# Refining a nanobody against a cupin protein

A tryptophan lies in a strand of the target, at a site it shares with prolines, tyrosines and charged side chains. The target is an (S)-ureidoglycine aminohydrolase cupin domain-containing protein from Burkholderiales, possibly a single domain of it, and the binder is a nanobody. All structures and outcomes below come from a predictive model, and real binding may differ.

Target sequence: MSIQIVHSSSTTNDLTNKGMVPVPLSEPACQIAALEVKVRERLDCKTGIWECSPGRFERQSASGEVMHILCGSGEFAARDGTVYAFKSGDTLFFPPDTYGTWTIQETLRKVYVLI

Starting nanobody: QVQLQESGGGLVQAGDSLRLSCTTSGSNFSAYIMGWFRQAPGEEREFGASILTDGRTYYADSVKGRFTISRDNAKNTVYLQMNSLKAEDTAVYYCAAFREDDDRYYGYEFYWGQGTQVTVSS

Backbone model:
């Protein structure tokens, strides 16, 4: 029970619906589904699979984050005006206190680790 | 842990104004993203307005220009000023709180109030 496997992460139907994003900027609001993976002996480390329907939302995050995009596409607009586009296969490394606007163009699924 | 208590709902006529208040209990109100959502009969709860910890505000298109969200951190209170009310604004209005340090997107929860009824007669 010390090694956990999410088989077929990009296509699995095991994600749980979590409702709308907390700060939607488009209608209909982006809807979230997730599968949290709790790593034994490291419950302080948030990891899992996350999926979001198309739309725009604002995000505030104190934690740094590593994300690998399994499918879909989107953009992140930082407060300084820089826009970062990403799609399936990309890996993103967000430092702590990364704030900005997310645009999900195609339903996006990612693996995430908060650091 | 946060508990929310809304007030200020009631029956008004189209074109009137109404101010909703939501008082939070517990410490550290300034760390919460606060929001107002509403639910008309037979519909799903929808986003109305939110105010971030740094004071930035966001509005649904249907209320932009008519509604103003604000906060008073000294009173642990968030407000929704609703002007130029329309019959389609009739709904139960819910206060919501979300902590920035709990905002993981990946299983986070909103804290919800019990709701206050707003009815706008035409």
């Amino acid at each position: 029970m010390s090694i956990q496997i999410v088989h077929s992460s990009s296509t699995t139907n095991d994600l749980t619906n979590k409702g709308m994003v907390p700060v939607p900027l488009s209608e209909p609001a982006c809807q979230i589904a997730a599968l949290e993976v709790k790593v034994r002996e490291r419950l302080d480390c948030k990891t899992g699979i996350w999926e979001c329907s198309p739309g725009r939302f604002e995000r505030q995050s104190a934690s740094g984050e590593v994300m690998h995009i399994l499918c879909g596409s989107g953009e992140f607009a930082a407060r300084d005006g820089t826009v970062y586009a990403f799609k399936s296969g990309d890996t993103l490394f967000f430092p702590p206190d990364t704030y900005g606007t997310w645009t999900i163009q195609e339903t996006l699924r990612k693996v995430y680790v908060l650091i | 842990q946060v508990q929310l208590q809304e007030s200020g709902g009631g029956l008004v006529q189209a074109g009137d104004s109404l101010r909703l208040s939501c008082t939070t209990s517990g410490s550290n109100f300034s760390a919460y993203i606060m929001g107002w959502f509403r639910q008309a009969p037979g519909e799903e709860r929808e986003f109305g307005a939110s105010i971030l910890t740094d004071g930035r505000t966001y509005y649904a298109d249907s209320v932009k220009g008519r509604f103003t969200i604000s906060r008073d951190n000294a009173k642990n209170t968030v407000y929704l000023q609703m002007n130029s009310l329309k019959a389609e604004d009739t709904a139960v209005y819910y206060c919501a709180a979300f902590r920035e340090d709990d905002d993981r997107y990946y299983g986070y929860e909103f804290y919800w109030g019990q709701g206050t009824q707003v009815t706008v007669s035409s």

Numbering runs sequentially along each chain, without an antibody scheme. At the start, the nanobody's CDR3 loop lay against the target's Trp50 and Pro22, its CDR2 loop reached the target's Glu58, Gln60 and Arg79, and its framework covered the target's Met20 and Pro24. Each variant was built on and compared with the reference, the best design so far. Mutations are always in the nanobody.

## Aspartate in place of Leu52, tyrosine of Arg56, phenylalanine of Tyr58, glycine of Tyr106

In CDR2, Leu52 touched the target's Val23 and Gln60, while Arg56 formed a salt bridge and Tyr58 a hydrogen bond with its Glu58. Tyr106 in CDR3 packed against the target's Trp50 and Tyr112 and hydrogen-bonded to its Glu65 and Lys110.

Predicted binding was essentially unchanged, so the reference stayed. Of the new residues, only Phe58 kept substantial contact. The pose shifted, however, and Tyr105 reached the target's Tyr112 and Leu114, perhaps compensating for the missing ring.

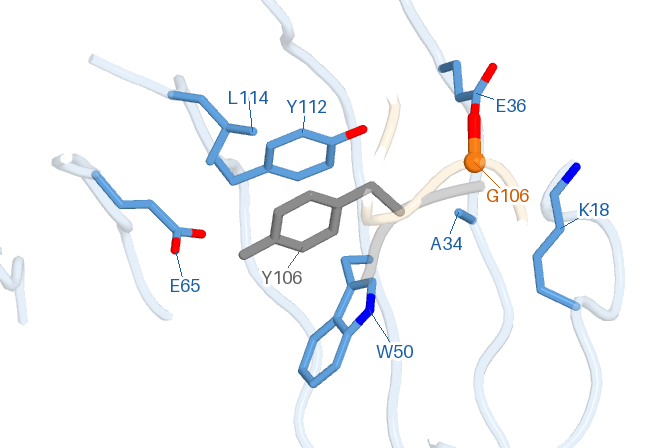
Glycine in place of Tyr106 near the target's Trp50, Glu65 and Tyr112, with old side chains gray, new ones orange and target residues blue. The close-ups each come from a single predicted structure, whose polar contacts are dashed; the text goes by what most predictions agree on, which may be fewer bonds.

## Leucine in place of Phe98, lysine of Glu100, glutamate of Tyr105, asparagine of Tyr106

Within CDR3, Phe98 rested on the target's Pro22, Glu100 hydrogen-bonded to its Tyr99, and both tyrosines lay against its Trp50.

Predicted affinity was much lower, and the nanobody could not be placed reliably. Removing three aromatic rings together probably stripped away too much packing surface.

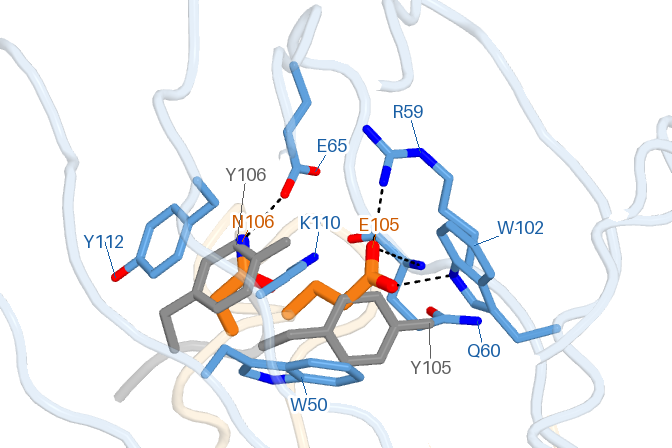
Glutamate and asparagine in place of Tyr105 and Tyr106, near the target's Trp50 and Glu65.

## Valine in place of Ser50, glutamate of Asp54

These CDR2 residues differed in involvement: Ser50 grazed the target's Val23, whereas Asp54 formed a salt bridge with its Arg79.

The pair was predicted to be harmful and left the pose uncertain. Glutamate keeps the charge, but its extra length may misplace it; the branched valine could equally be responsible.

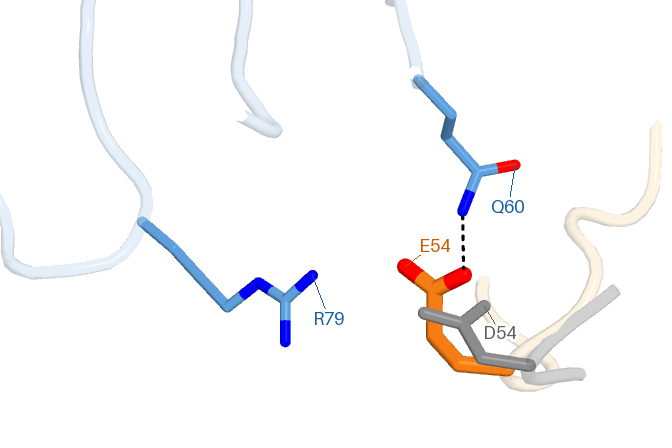
Glutamate in place of Asp54, beside the target's Gln60 and Arg79.

## Glutamine in place of Ile33, asparagine of Tyr105

Ile33 in CDR1 brushed the target's Val23 and Gln60. Tyr105 packed against the target's Pro22, Trp50, Phe57 and Arg59.

The result was a predicted loss, with no dependable pose. Asparagine probably could not fill the space the ring occupied in this arrangement, although glutamine's share is unknown.

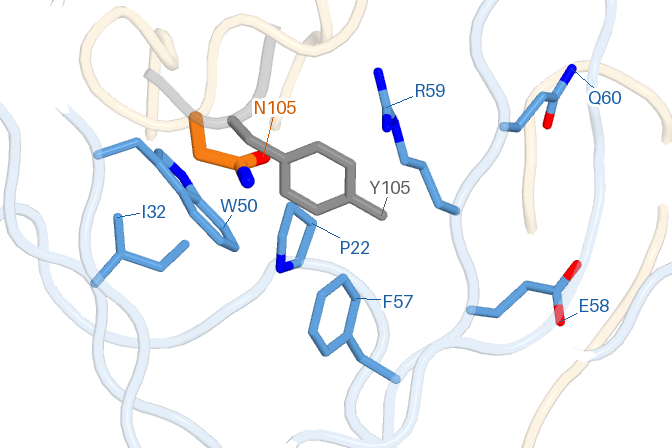
Asparagine in place of Tyr105, among the target's Pro22, Trp50, Phe57 and Arg59.

## Threonine in place of Tyr58, tyrosine of Glu100, leucine of Tyr106, methionine of Phe110

Tyr58 covered the target's Val23 and Leu25, Glu100 met its Gln60, Tyr106 its Trp50, and Phe110 in CDR3 its Pro22.

The modelled interface deteriorated, and no clear placement emerged. Threonine may be too short for the hydrophobic patch, but four simultaneous mutations obscure the cause.

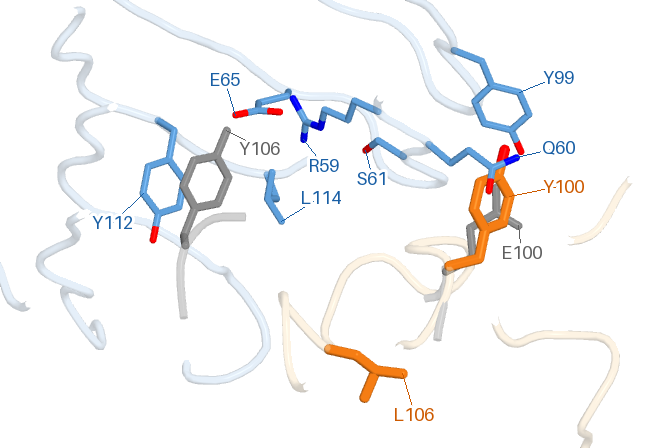
Leucine in place of Tyr106 and tyrosine in place of Glu100, overlaid on the reference pose near the target's Gln60, Glu65 and Tyr112.

## Phenylalanine in place of Tyr58, methionine of Phe110

Besides packing on the target's Val23 and Leu25, Tyr58 hydrogen-bonded to its Glu58. Phe110 sat against the target's Pro22.

Predicted binding improved, and this variant became the reference. Phe58 kept the packing without the hydrogen bond, Met110 still touched Pro22, and Thr53 gained a hydrogen bond to the target's Gln60. The hydroxyl thus seemed dispensable, and flexible methionine may fit the proline better, though neither mutation was tested alone.

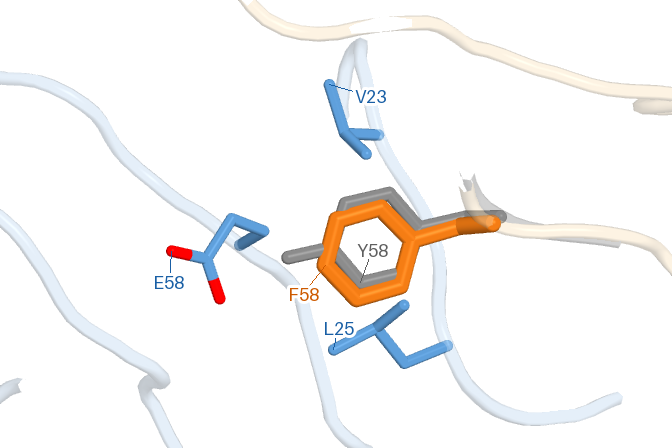
Phenylalanine in place of Tyr58, against the target's Val23, Leu25 and Glu58.

## Threonine in place of Asp101, asparagine of Asp103, arginine of Tyr106, histidine of Tyr108

Along CDR3, Asp101 skimmed the target's Ala62 and Ser63, and Asp103 touched its Lys46 near the like-charged Glu36. Tyr106 lay against the target's Trp50, and Tyr108 against its Lys18 and Ile32.

A large predicted loss followed, without a trustworthy pose. Both tyrosines became more polar while two negative charges disappeared, which may have unsettled the loop.

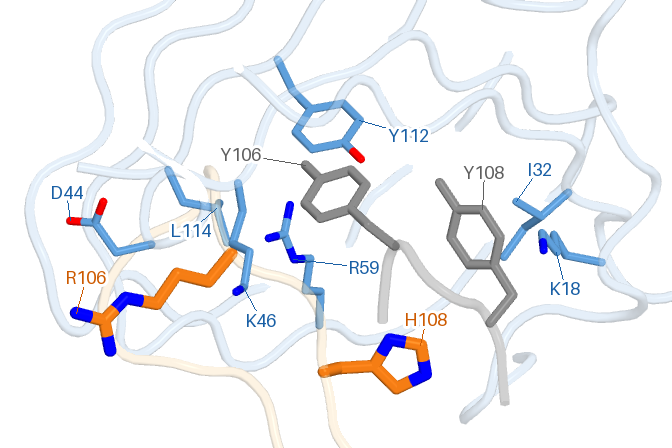
Arginine and histidine in place of Tyr106 and Tyr108, overlaid on the reference pose near the target's Lys18, Ile32 and Tyr112.

## Leucine in place of Tyr106, lysine of Tyr108

Tyr106 packed against the target's Trp50, Tyr112 and Leu114, while Tyr108 covered its Lys18 and Ile32.

Predicted affinity was lower. In a shifted pose, Leu106 only grazed the target's Lys18 and Lys108 found no lasting partner. Apparently neither could stand in for a broad ring.

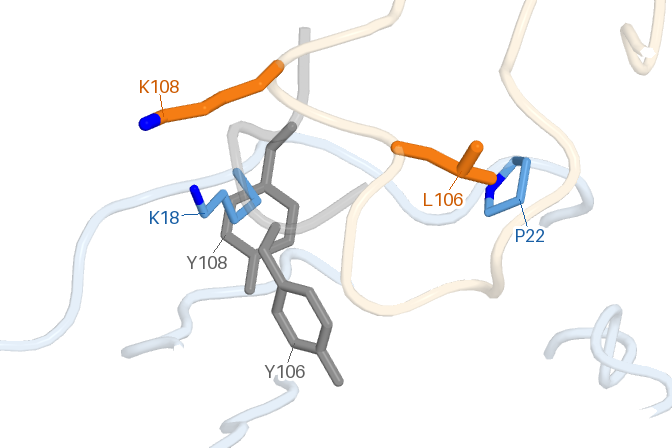
Leucine and lysine in place of Tyr106 and Tyr108, with the old binder overlaid on the new pose near the target's Lys18 and Pro22.

## Asparagine in place of Arg56, tryptophan of Met110

Arg56 paired with the target's Glu58 and packed against its Arg79, despite the shared charge. Met110 touched the target's Pro22.

Predicted binding was sharply reduced, and the pose was unresolved. Asparagine may be too short to lie along Arg79, or tryptophan too bulky beside Pro22.

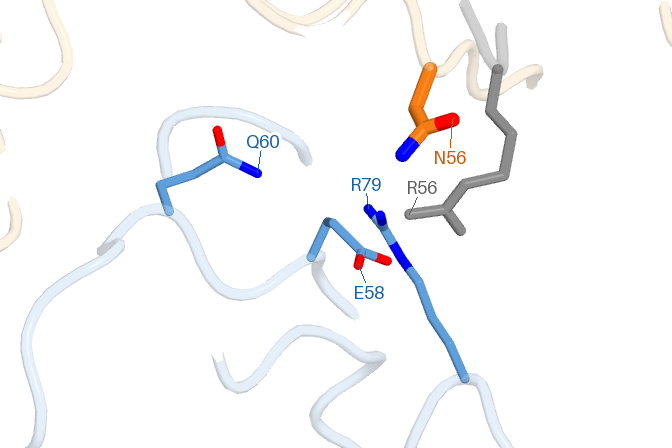
Asparagine in place of Arg56, near the target's Glu58 and Arg79.

## Glycine in place of Arg56, threonine of Phe98

Arg56 spanned the target's Glu58 and Arg79, and Phe98 covered its Pro22.

These mutations were predicted to be very harmful, giving no convincing complex. Both shrank large side chains, probably leaving gaps in separate parts of the interface.

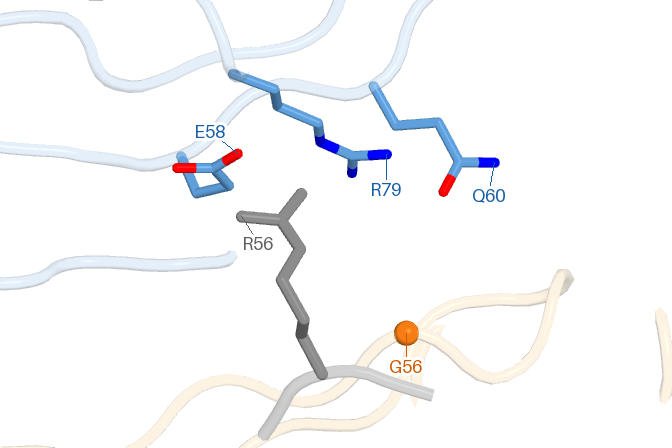
Glycine in place of Arg56, near the target's Glu58, Gln60 and Arg79.

## Glutamine in place of Thr53, valine of Tyr108

Thr53 in CDR2 hydrogen-bonded to the target's Gln60, and Tyr108 rested on its Lys18 and Ile32.

The modelled interface deteriorated. Gln53 scarcely reached Gln60, and Val108 made no consistent contact. Likely, glutamine was too long for the hydrogen-bond geometry and valine too short for the packing.

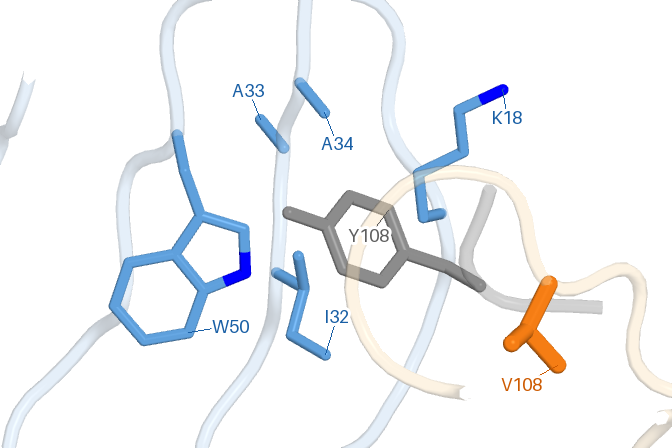
Valine in place of Tyr108, near the target's Lys18, Ile32 and Trp50.

## Serine in place of Ile33, asparagine of Leu52, tryptophan of Phe98, phenylalanine of Met110

Ile33 and Leu52 both touched the target's Gln60, Leu52 also its Val23. Phe98 and Met110 shared the target's Pro22.

The combination was predicted to be roughly harmless, and the reference was retained. The pose moved, leaving Ser33 and Asn52 in only faint contact. Phe110 stayed on Pro22, while Trp98 added packing on Val23 and a hydrogen bond to Gln60, possibly offsetting those losses.

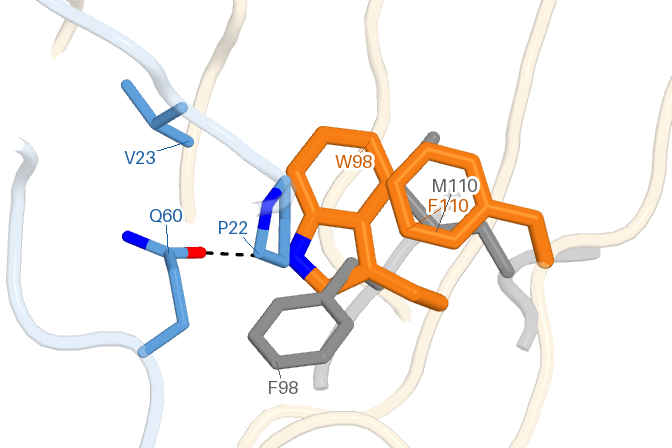
Tryptophan in place of Phe98 and phenylalanine in place of Met110, by the target's Pro22, Val23 and Gln60.

## Glutamate in place of Phe58, histidine of Tyr106

Phe58 lay across the target's Val23, Leu25 and Glu58. Tyr106 packed on the target's Trp50 and hydrogen-bonded to its Arg59, Glu65 and Lys110.

Predicted affinity was far lower, and the placement became unreliable. Glutamate would bring a negative charge onto a hydrophobic patch beside another glutamate, a plausible cause, though histidine may have contributed.

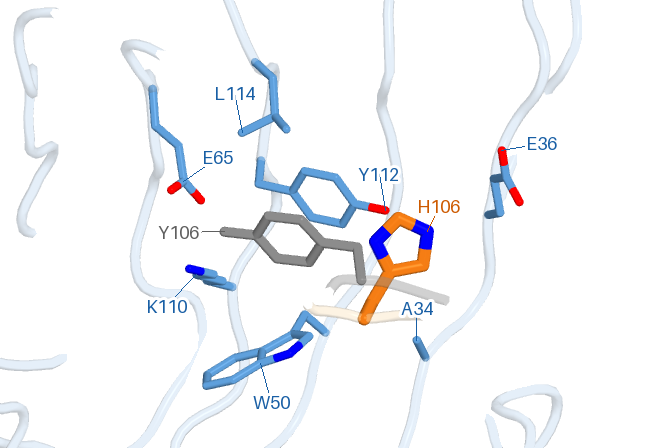
Histidine in place of Tyr106, among the target's Trp50, Glu65, Lys110 and Tyr112.

## Leucine in place of Phe58, lysine of Tyr108

Phe58 contacted the target's Val23, Leu25 and Glu58, and Tyr108 its Lys18 and Ile32.

This variant brought a predicted loss. Leu58 kept the same partners, but Lys108 lost the packing and approached the target's Lys46. That meeting of positive charges makes lysine the likelier cause.

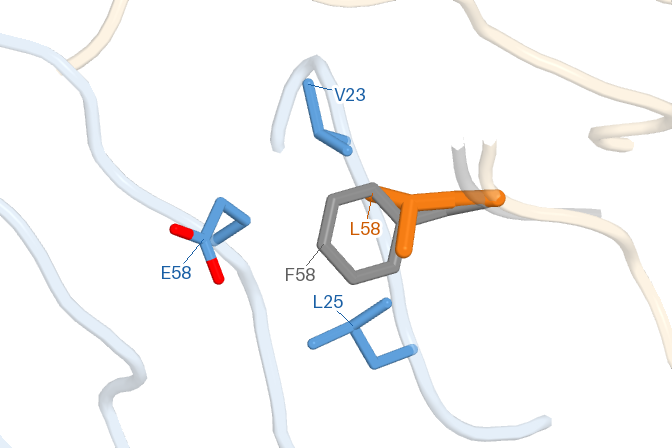
Leucine in place of Phe58, against the target's Val23, Leu25 and Glu58.

## Tyrosine in place of Arg56, histidine of Glu100, lysine of Tyr105, alanine of Gly107

Arg56 and Glu100 formed salt bridges with the target's Glu58 and Arg59, respectively. Tyr105 packed on the target's Pro22 and Trp50, and Gly107 in CDR3 brushed its Lys18.

Predicted binding improved greatly, making this the new reference. The pose shifted: Tyr56 packed on the target's Arg79, His100 hydrogen-bonded to its Ser61, and Ala107 touched its Tyr112. The backbones of Lys105 and Ala107 hydrogen-bonded to the target's Lys46 and Glu36, respectively.

Tyr106 left Trp50, and Tyr108 took over there. The gain probably reflects this rearrangement of CDR3, perhaps helped by removing a positive charge beside Arg79, and cannot be assigned to one mutation.

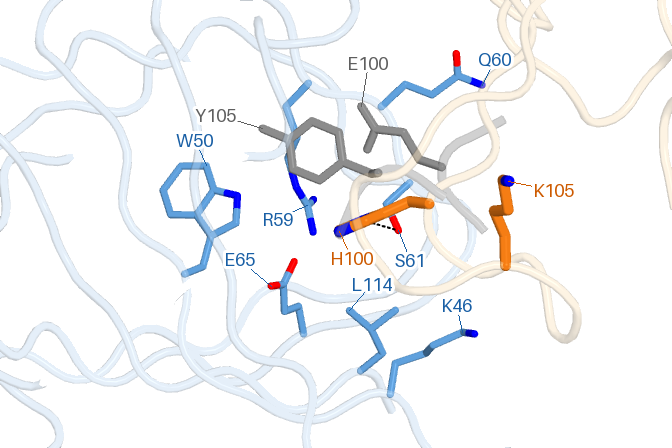
Histidine in place of Glu100 and lysine in place of Tyr105, near the target's Lys46, Trp50, Arg59 and Ser61.

## Asparagine in place of Leu52, glycine of Ala107

Leu52 touched the target's Gln60. Ala107 packed against the target's Tyr112, its backbone bonded to Glu36.

Predicted affinity was much lower, with no settled pose. Asparagine at 52 had been tolerated in another combination, so suspicion falls partly on glycine, whose flexibility might loosen the rearranged loop.

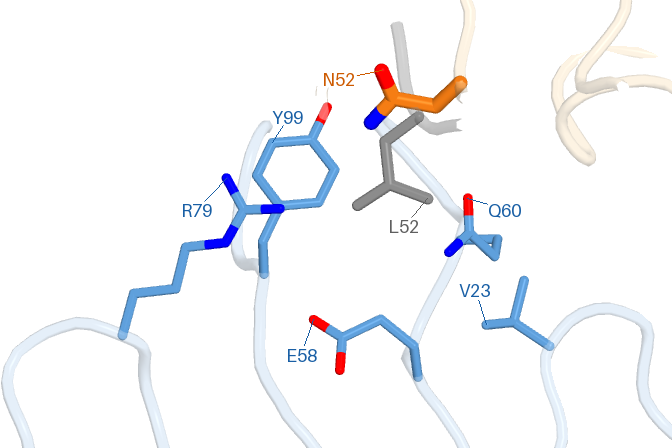
Asparagine in place of Leu52, near the target's Val23, Gln60 and Tyr99.

## Aspartate in place of both Arg99 and Tyr108

Arg99 in CDR3 had no persistent target contact. Tyr108 now packed against the target's Ile32, Trp50 and Tyr112 and hydrogen-bonded to its Glu65 and Lys110.

Predicted binding was reduced. Asp99 likewise stayed clear of the target, and Asp108 only skimmed its Lys18. A short, charged side chain probably could not occupy this largely hydrophobic surface.

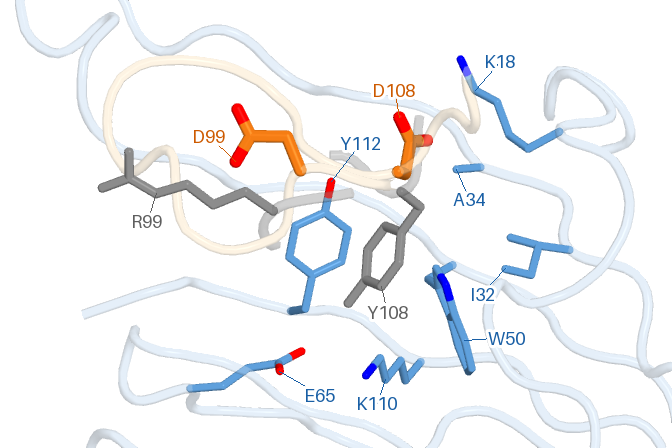
The variant with aspartate in place of Tyr108 and Arg99, shown near the target's Ile32, Trp50 and Tyr112.

## Arginine in place of Tyr106, phenylalanine of Tyr108

Tyr106 now lay against the target's Glu36 and Lys38. Tyr108 rested on the target's Trp50 and Tyr112, hydrogen-bonded to its Glu65 and Lys110.

The modelled interface improved, and the variant became the reference. Arg106 had no steady partner, while Phe108 packed against the target's Lys18, Ala34, Trp50 and Tyr112. His100 traded the target's Ser61 hydrogen bond for one to Glu65, and the backbone bonds of Lys105 and Ala107 disappeared. The ring seemed to matter more than its hydroxyl, and arginine was probably acceptable because position 106 had already left Trp50.

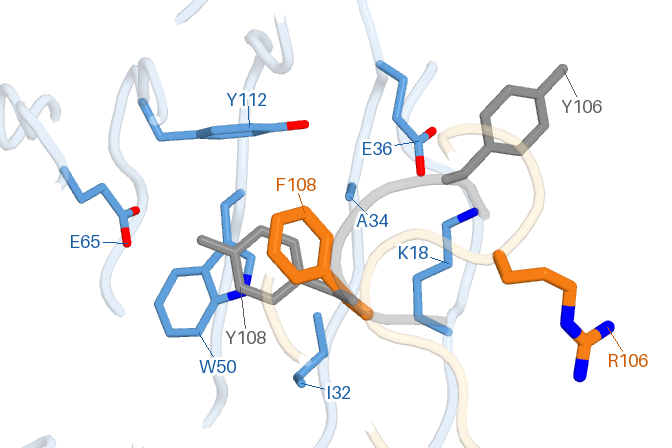
Phenylalanine in place of Tyr108 and arginine in place of Tyr106, near the target's Ala34, Trp50 and Tyr112.

## The resulting design

That variant was the best overall, with a confidently modelled interface and much higher predicted affinity than the start. It carried forward Tyr56, Phe58, His100, Lys105, Arg106, Ala107, Phe108 and Met110.

Final nanobody: QVQLQESGGGLVQAGDSLRLSCTTSGSNFSAYIMGWFRQAPGEEREFGASILTDGYTFYADSVKGRFTISRDNAKNTVYLQMNSLKAEDTAVYYCAAFRHDDDRKRAFEMYWGQGTQVTVSS

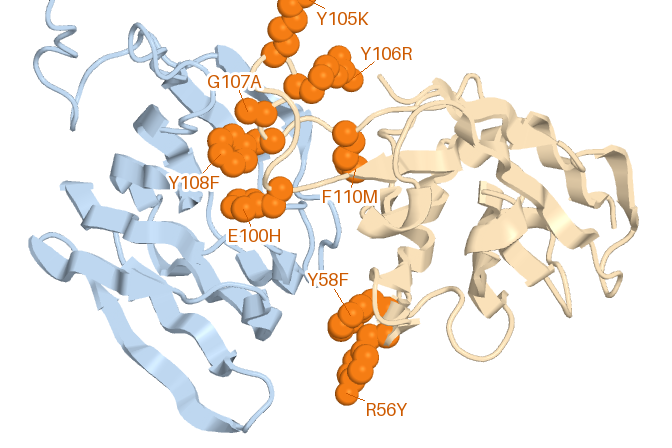
The whole final complex, with the target pale blue, the nanobody pale orange and side chains that differ from the start as orange spheres.

## What this target wants

The predictions favor an aromatic ring against the target's Trp50 and Tyr112, supplied in the end by Phe108. They also favor hydrophobic cover along the target's Met20 to Leu25, from framework Phe37 and Phe47 together with Phe58, Phe98 and Met110. At both 58 and 108, phenylalanine served without tyrosine's hydroxyl.

Polar contacts surrounded this packing. Thr53 hydrogen-bonded to the target's Gln60, Asp54 paired with its Arg79, and Tyr56 lay along that arginine. In CDR3, His100 and Asp101 bonded to the target's Glu65 and Ser63, Arg104 to the backbone of its Leu43 and Cys45, and Glu109 to its Lys18.

Since mutations always came in groups, the cautions are inferences. The predictions argue against small or charged residues at 108, polar ones at 58, short ones at 56 and 98, and glycine at 107 in the rearranged loop. Positions 105 and 106 accepted positive side chains in designs where 108 covered Trp50, so their needs appear to depend on the pose.